Stepwise mutation of a nanobody against a PqqD family protein

The target is a PqqD family protein from Mesorhizobium, and the sequence used here may be only one domain of it. The binder is a nanobody of 114 residues, a single antibody domain that reaches its target mainly through loops called CDRs.

Target sequence: MYYKIREPVLYTGLEKQSVLLNLDSGGYFSANSVGDSILSILMKRPSTVEELTHEITLEYAISREIAERDIQGFVKDLVEQGLLETVDGRDGS
Starting binder sequence: QVQLVESGGGLVQAGGSLRLSCAASGSDYTLYVMGWYRQAPGKQRELVAAIYLDGTINYADSVKGRFTLSRDNAKNTVYLQMNSLKPEDTAVYYCNVESFLIYWGQGTQVTVSS

The predicted pose of the binder on its target:
């Protein structure tokens, strides 16, 4: 399962956090540095939970088990909020 | 979404005590940081105390020895015990909770009279 940031979502990365604005709903969300690291990967390309977990465990001192569970919950919540969508594969478009 | 319920603020004389609480609900995933910030009129919001997932607690120098932060993991609730209160502690106190997103409470007023 690949996740990507939906087109009508504005993302702005700050040094220690990021802000997401869903232009369809008007929803506003702030992410901390770990959440921003996940979002910056998703800005570059559609990614799976496994790929996001791998990258986060390389950068932060967090167990793979905890990271995977929390990233799964994070992407699920962002899909429900209209910030992310699922795609069948990494096609770059 | 995480929702925050703050309580425990109020008016107290200098030297007195107050206990603030903040309960976080609405999410099953890990809360990595829980704590309190405060903002006095005309000042920037500043950290008071934060507890991290590993149990490490960081206190602002101005409150060390007087304030104690604790967490009840079963309730996802953080408590700030404020002892030996001073007029300088007068501020709006904001609960802060972080997963990968950052959540703020609406704030509770603490007023310390001399």
């Amino acid at each position: 399962m690949y996740y990507k940031i939906r087109e009508p979502v504005l993302y702005t990365g700050l040094e220690k956090q990021s802000v997401l604005l869903n232009l369809d709903s008007g929803g506003y969300f702030s992410a901390n540095s770990v959440g921003d690291s996940i979002l910056s990967i998703l800005m570059k390309r559609p990614s799976t939970v496994e790929e996001l977990t791998h990258e986060i465990t390389l950068e932060y001192a967090i167990s793979r088990e905890i990271a995977e569970r929390d990233i799964q919950g994070f992407v699920k919540d962002l899909v429900e909020q209209g910030l992310l969508e699922t795609v069948d594969g990494r096609d770059g478009s | 979404q995480v929702q925050l319920v703050e309580s425990g603020g109020g008016l107290v004389q200098a030297g007195g005590s107050l206990r603030l609480s903040c309960a976080a609900s609405g999410s099953d995933y890990t809360l990595y940081v829980m704590g309190w910030y405060r903002q006095a009129p005309g000042k920037q919001r500043e950290l008071v105390a934060a507890i991290y997932l590993d149990g490490t607690i960081n206190y602002a120098d101005s409150v060390k020895g007087r304030f104690t932060l604790s967490r009840d993991n079963a309730k996802n609730t953080v408590y700030l015990q404020m002892n030996s209160l001073k007029p300088e502690d007068t501020a709006v106190y904001y609960c802060n909770v972080e997963s990968f997103l950052i959540y703020w409470g609406q704030g509770t007023q603490v007023t310390v009279s001399s």

Residues are numbered sequentially along each chain as shown, not by an antibody scheme. Every pose and verdict below is a computer model's view of the interface, not a laboratory measurement.

The site on the target mixes two characters. The helix residues V34, I38, I71 and F74, with I62 in a loop, offer a greasy surface, while D70, D77 and E80 add negative charge. Beside them run the strand residues F29, S30 and A31, and the loop residue N32. In the starting model, the binder's CDR3 lays F100, L101 and I102 against the greasy part and the strand, while Y29, T30 and Y32 of CDR1 meet the acidic helix. Each step below makes one mutation in the parent, meaning the best design so far.

Q: Take L101 in the binder's CDR3, which packs against A31 and F74 of the target. Does L101N leave the predicted binding intact?

A: No, the model expects it to impair binding, and the parent stays. It no longer places the binder with confidence, so there are no new contacts to read. Asparagine is polar, and probably a poor partner for A31 and F74.

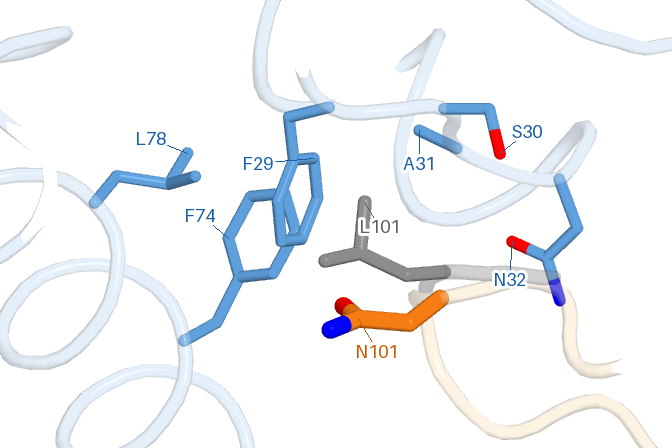
Close-up of L101N, with the old side chain gray, the new one orange and the target's residues, including A31 and F74, blue. Throughout, dashed lines are the polar contacts of just the one model drawn; some don't hold up in repeat predictions, and the text doesn't count them.

Q: Next door, I102 packs on Q17, S30, A31 and N32, and its backbone H-bonds with the backbone of S30. Is the predicted binding lower or higher after I102R?

A: Lower, so the parent is kept. Again the model settles on no trustworthy arrangement. A likely reason is that arginine puts a long, charged chain where a compact greasy one sat.

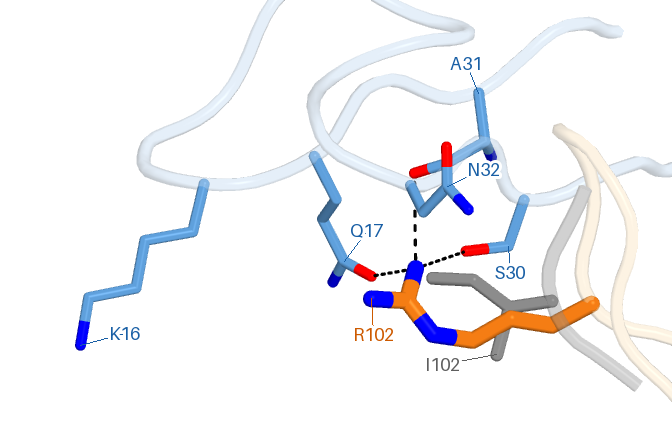
Close-up of I102R beside target residues K16, Q17, S30, A31 and N32.

Q: Stay at I102, with the same contacts to the strand and its neighbours. Will the target be bound less tightly, by prediction, after I102P?

A: Yes, less tightly, and the parent is unchanged. The pose is once more too uncertain to interpret. Proline is greasy, but it stiffens the backbone, which may not suit a position whose backbone bonds to S30.

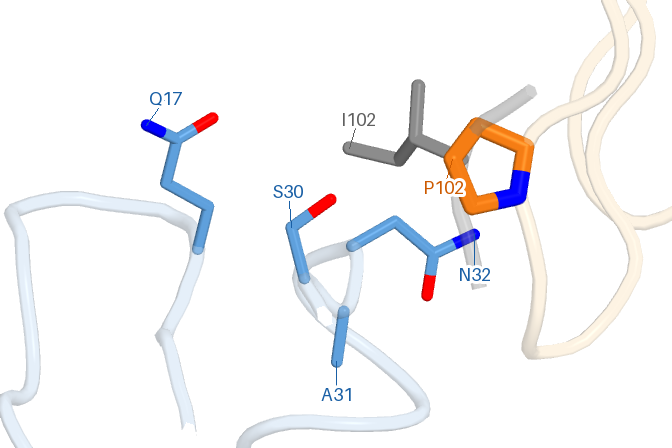
Close-up of I102P beside target residues Q17, S30, A31 and N32.

Q: F100 reaches furthest into the greasy surface, packing on V34, G35, I38, D70, I71 and F74, with a backbone-to-backbone H-bond to N32. Does F100Q leave the predicted binding intact?

A: No, it is expected to weaken binding, and the parent carries on. The model offers no reliable pose. Glutamine has neither the ring nor the greasiness of phenylalanine, which probably leaves those target residues poorly covered.

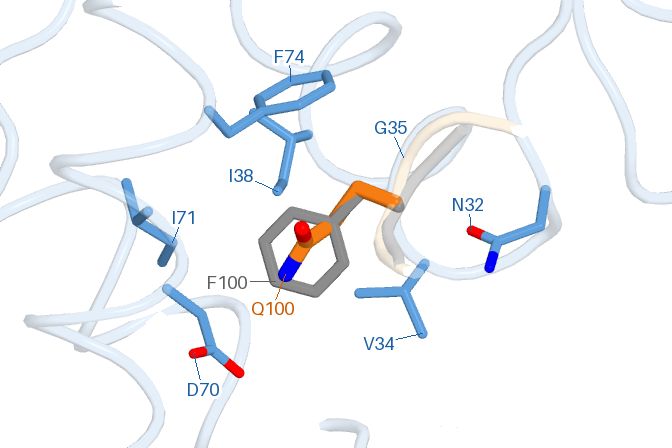
Close-up of F100Q among target residues V34, I38, I71 and F74.

Q: Return to L101, still resting on A31 and F74. Is the predicted binding lower or higher after L101G?

A: Higher, by a large margin, and L101G joins the parent. G101 itself makes only slight contact with F29, S30, A31 and F74. The gains are at its neighbours: F100 now packs on I62, while Y103 packs on F29 and H-bonds to D77. In exchange, Y32 leaves I62 and F100 leaves G35. Perhaps glycine, with no side chain to accommodate, lets the loop settle better.

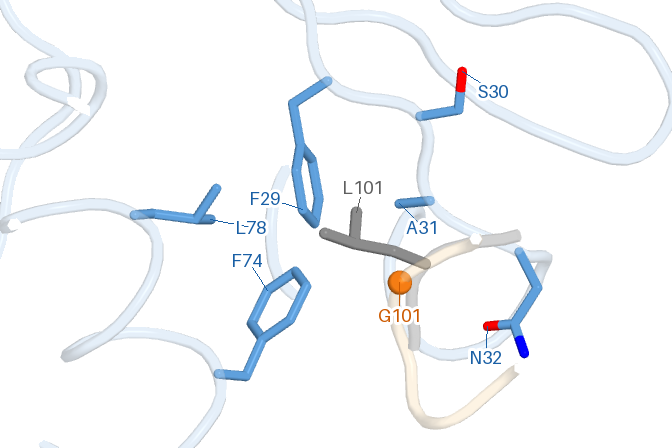
Close-up of L101G beside target residues F29, S30, A31 and F74.

Q: In the new parent, S99 touches the target only through a backbone H-bond to N32. Will the target be bound less tightly, by prediction, after S99H?

A: Yes, less tightly, so the parent stands. H99 keeps that bond and adds more, packing on D70 and H-bonding to its backbone. But F100 trades I62 for G35, and Y103 loses its H-bond to D77. The larger side chain possibly disturbs its neighbours by more than it contributes.

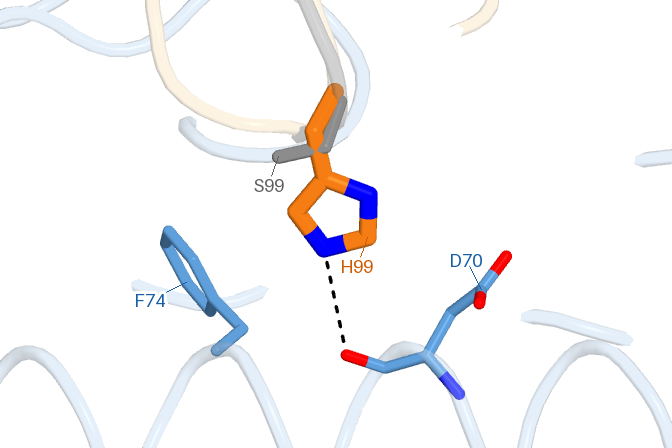
Close-up of S99H beside target residues D70 and F74.

Q: I102 still packs on Q17, S30, A31 and N32. Does the milder I102V leave the predicted binding intact?

A: No, the model predicts some loss, and the parent remains. V102 keeps the backbone bond to S30 and packs on A31 and N32, but no longer on Q17 or S30. Y103 also loses its H-bond to D77. Valine is greasy but smaller, so it probably fills the space less well.

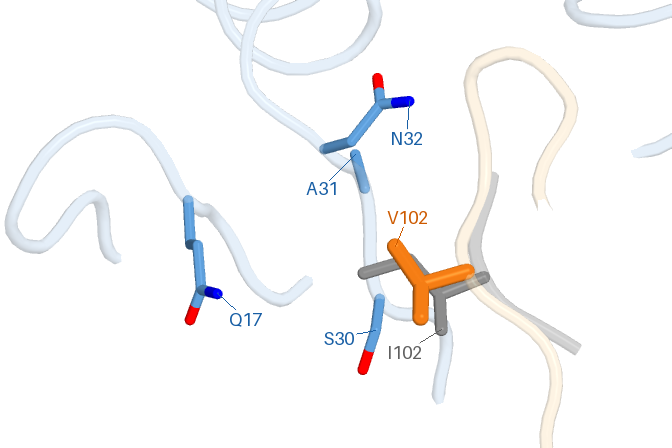
Close-up of I102V beside target residues Q17, S30, A31 and N32.

Q: Y32 in CDR1 packs on D70 and H-bonds to it. Is the predicted binding lower or higher after Y32K, which sets a positive charge beside that acid?

A: Much lower, and the parent is retained. K32 does form a salt bridge with D70. Yet F100 gives up I62 for G35, and Y103 loses its H-bond to D77. The charge pair apparently fails to make up for the lost aromatic ring.

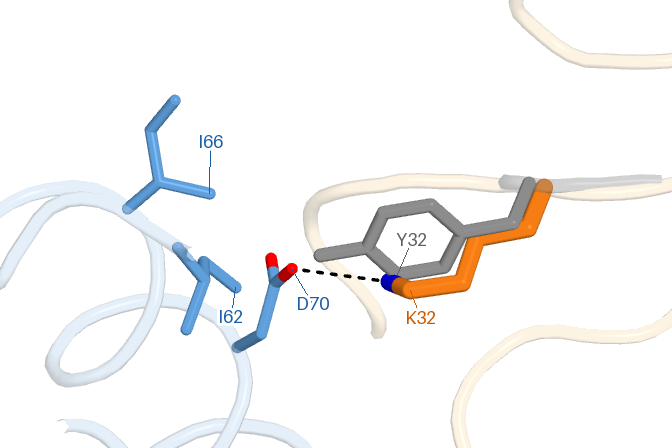
Close-up of Y32K beside target residues I62, I66 and D70.

Q: Y29, also in CDR1, packs on D70, G73 and D77 and H-bonds to D77. Will the target be bound less tightly, by prediction, after Y29R?

A: No, more tightly, and Y29R enters the parent. R29 packs on D70 and G73, H-bonds to the backbone of G73 and forms a salt bridge with D77. A long, polar side chain may simply suit this acidic stretch better than tyrosine's ring.

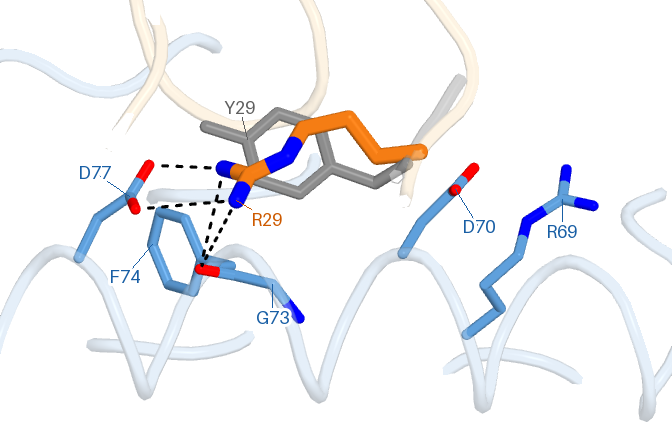
Close-up of Y29R beside target residues D70, G73 and D77.

Q: F100 now packs on V34, I38, I62, D70, I71 and F74, and keeps its backbone bond to N32. Does F100H leave the predicted binding intact?

A: No, it is expected to damage binding badly, and the parent holds. No confident pose emerges. Histidine has a ring, but a smaller and more polar one, which is probably a poor match for so greasy a surface.

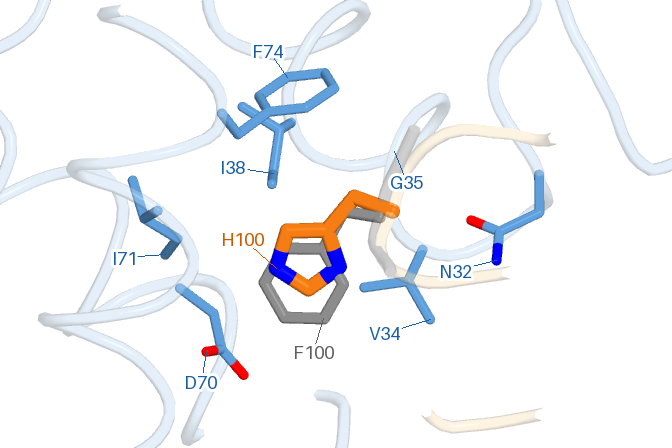
Close-up of F100H among target residues V34, I38, I71 and F74.

Q: T30 H-bonds through its side chain to R69 and D70, and through its backbone to D70. Is the predicted binding lower or higher after T30V, which is similar in size but has no hydroxyl?

A: Lower, and the parent is kept. V30 retains only the backbone bond to D70, and nearby Y32 loses its own H-bond to D70. The missing hydroxyl is the likely cause.

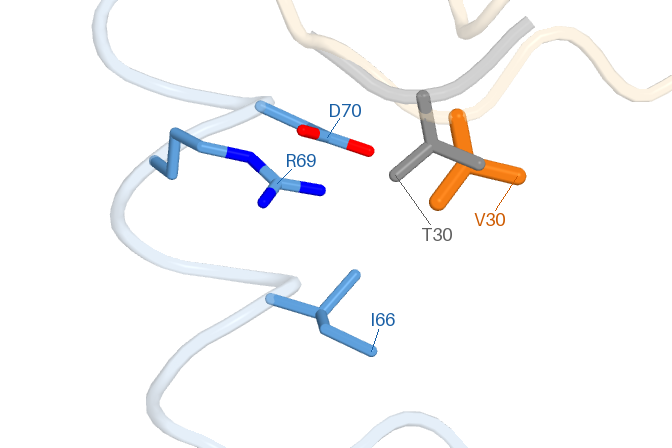
Close-up of T30V beside target residues R69 and D70.

Q: Back to I102 and its packing on Q17, S30, A31 and N32. Will the target be bound less tightly, by prediction, after I102H?

A: Yes, less tightly, so the parent is unchanged. H102 keeps the backbone bond to S30 and packs on S30, A31 and N32, but leaves Q17, and S99 loses its backbone bond to N32. A polar ring is probably a weaker filler here than isoleucine.

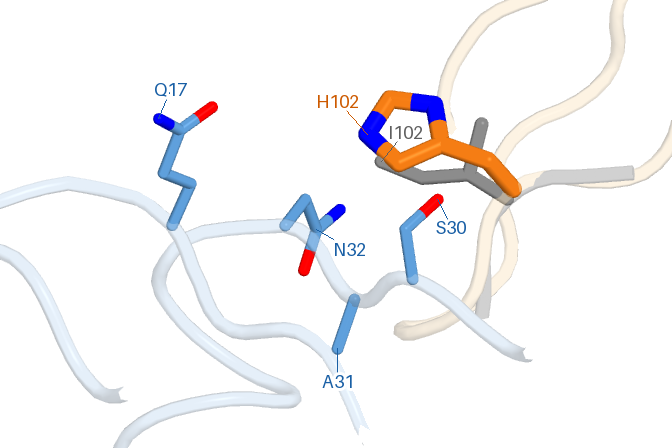
Close-up of I102H beside target residues Q17, S30, A31 and N32.

Q: Y32 packs on D70 and H-bonds to it. Does Y32F, which removes only the hydroxyl, leave the predicted binding intact?

A: No, binding is predicted to suffer, and the parent stays. F32 has only slight contact with D70, though D28 now packs on R69 and E98 on N32. Losing the H-bond to D70 is the simplest explanation.

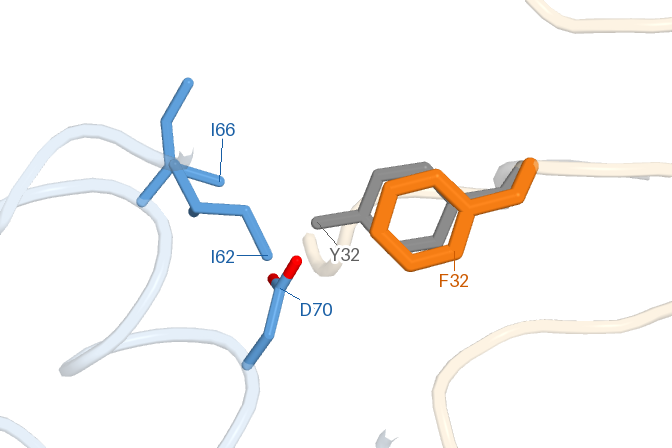
Close-up of Y32F beside target residues I62, I66 and D70.

Q: R29 packs on D70 and G73, H-bonds to the backbone of G73 and pairs its charge with D77. Is the predicted binding lower or higher after R29Q?

A: Neither; it is essentially the same, and the parent keeps R29. Q29 packs on G73 and H-bonds to D77, while D28 gains packing on R69. An H-bond to D77 seems to serve about as well as the salt bridge.

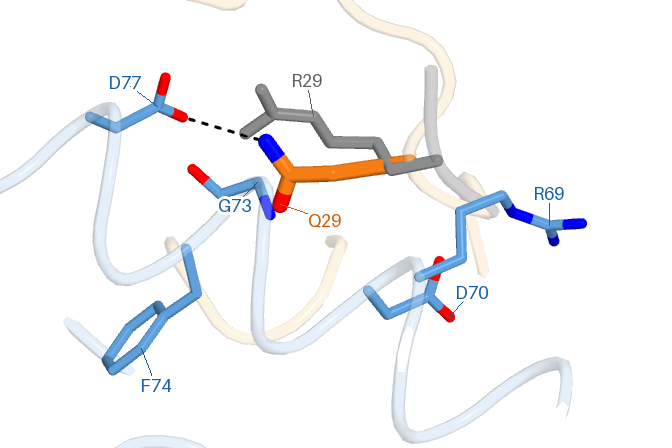
Close-up of R29Q beside target residues D70, G73 and D77.

Q: Y32 again, with its packing and H-bond on D70. Will the target be bound less tightly, by prediction, after Y32L?

A: Yes, far less tightly, and the parent remains. L32 loses D70 and only grazes N32, while E98 gains packing on N32. Leucine has neither ring nor hydroxyl, so it probably cannot replace what tyrosine does beside the acid.

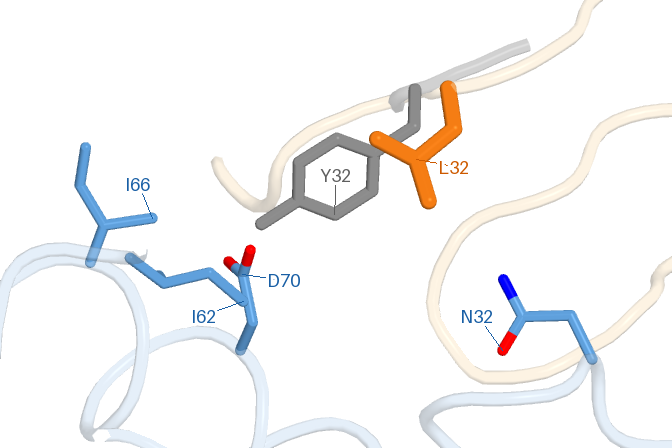
Close-up of Y32L beside target residues N32, I62, I66 and D70.

Q: T30 H-bonds to R69 and D70. Does T30S, which keeps the hydroxyl but drops a methyl group, leave the predicted binding intact?

A: Yes, essentially untouched, and the parent keeps T30. S30 in the binder makes the same H-bonds to R69 and D70, so the methyl group seems to matter little.

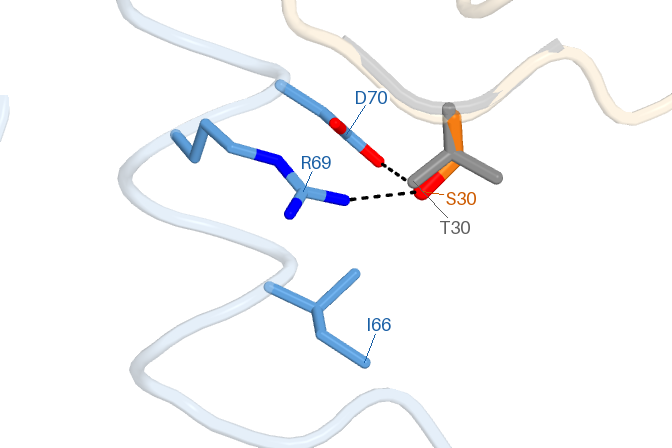
Close-up of T30S beside target residues R69 and D70.

The overall best is therefore the starting binder with L101G/Y29R, predicted to bind far better than the start, in a pose the model holds with confidence.

Final binder sequence: QVQLVESGGGLVQAGGSLRLSCAASGSDRTLYVMGWYRQAPGKQRELVAAIYLDGTINYADSVKGRFTLSRDNAKNTVYLQMNSLKPEDTAVYYCNVESFGIYWGQGTQVTVSS

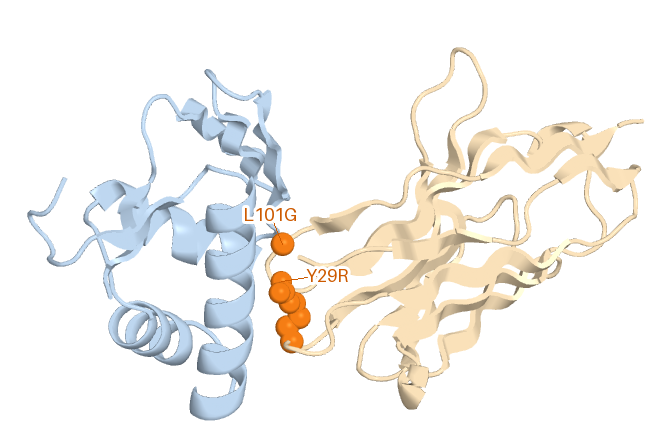
The whole final complex, with the target pale blue, the binder pale orange and the mutated side chains at 29 and 101 as orange spheres.

So what does this target want from a binder? The predictions favor a large, greasy aromatic at 100, set among V34, I38, I62, I71 and F74; glutamine and histidine both fail there. At 102 they favor isoleucine against the strand and Q17: valine is too small, histidine too polar, and arginine and proline also lose. At 101 glycine is best, while leucine and asparagine do worse, so a side chain there looks unhelpful.

Facing the acidic helix, position 32 wants tyrosine, ring and hydroxyl together, since phenylalanine, lysine and leucine each fall short. Position 30 wants a small side chain with a hydroxyl, either threonine or serine. Position 29 favors a long polar chain, arginine or glutamine, over tyrosine, so positive charge is not clearly required. At 99, serine is preferred to histidine, the only alternative tried. Y103 appears to help through F29 and D77, but it is never mutated, so its role remains a guess.

What to avoid is polarity against the greasy surface, and trusting a new contact on its own: H99 and K32 both gain bonds to D70, and both are predicted to bind worse.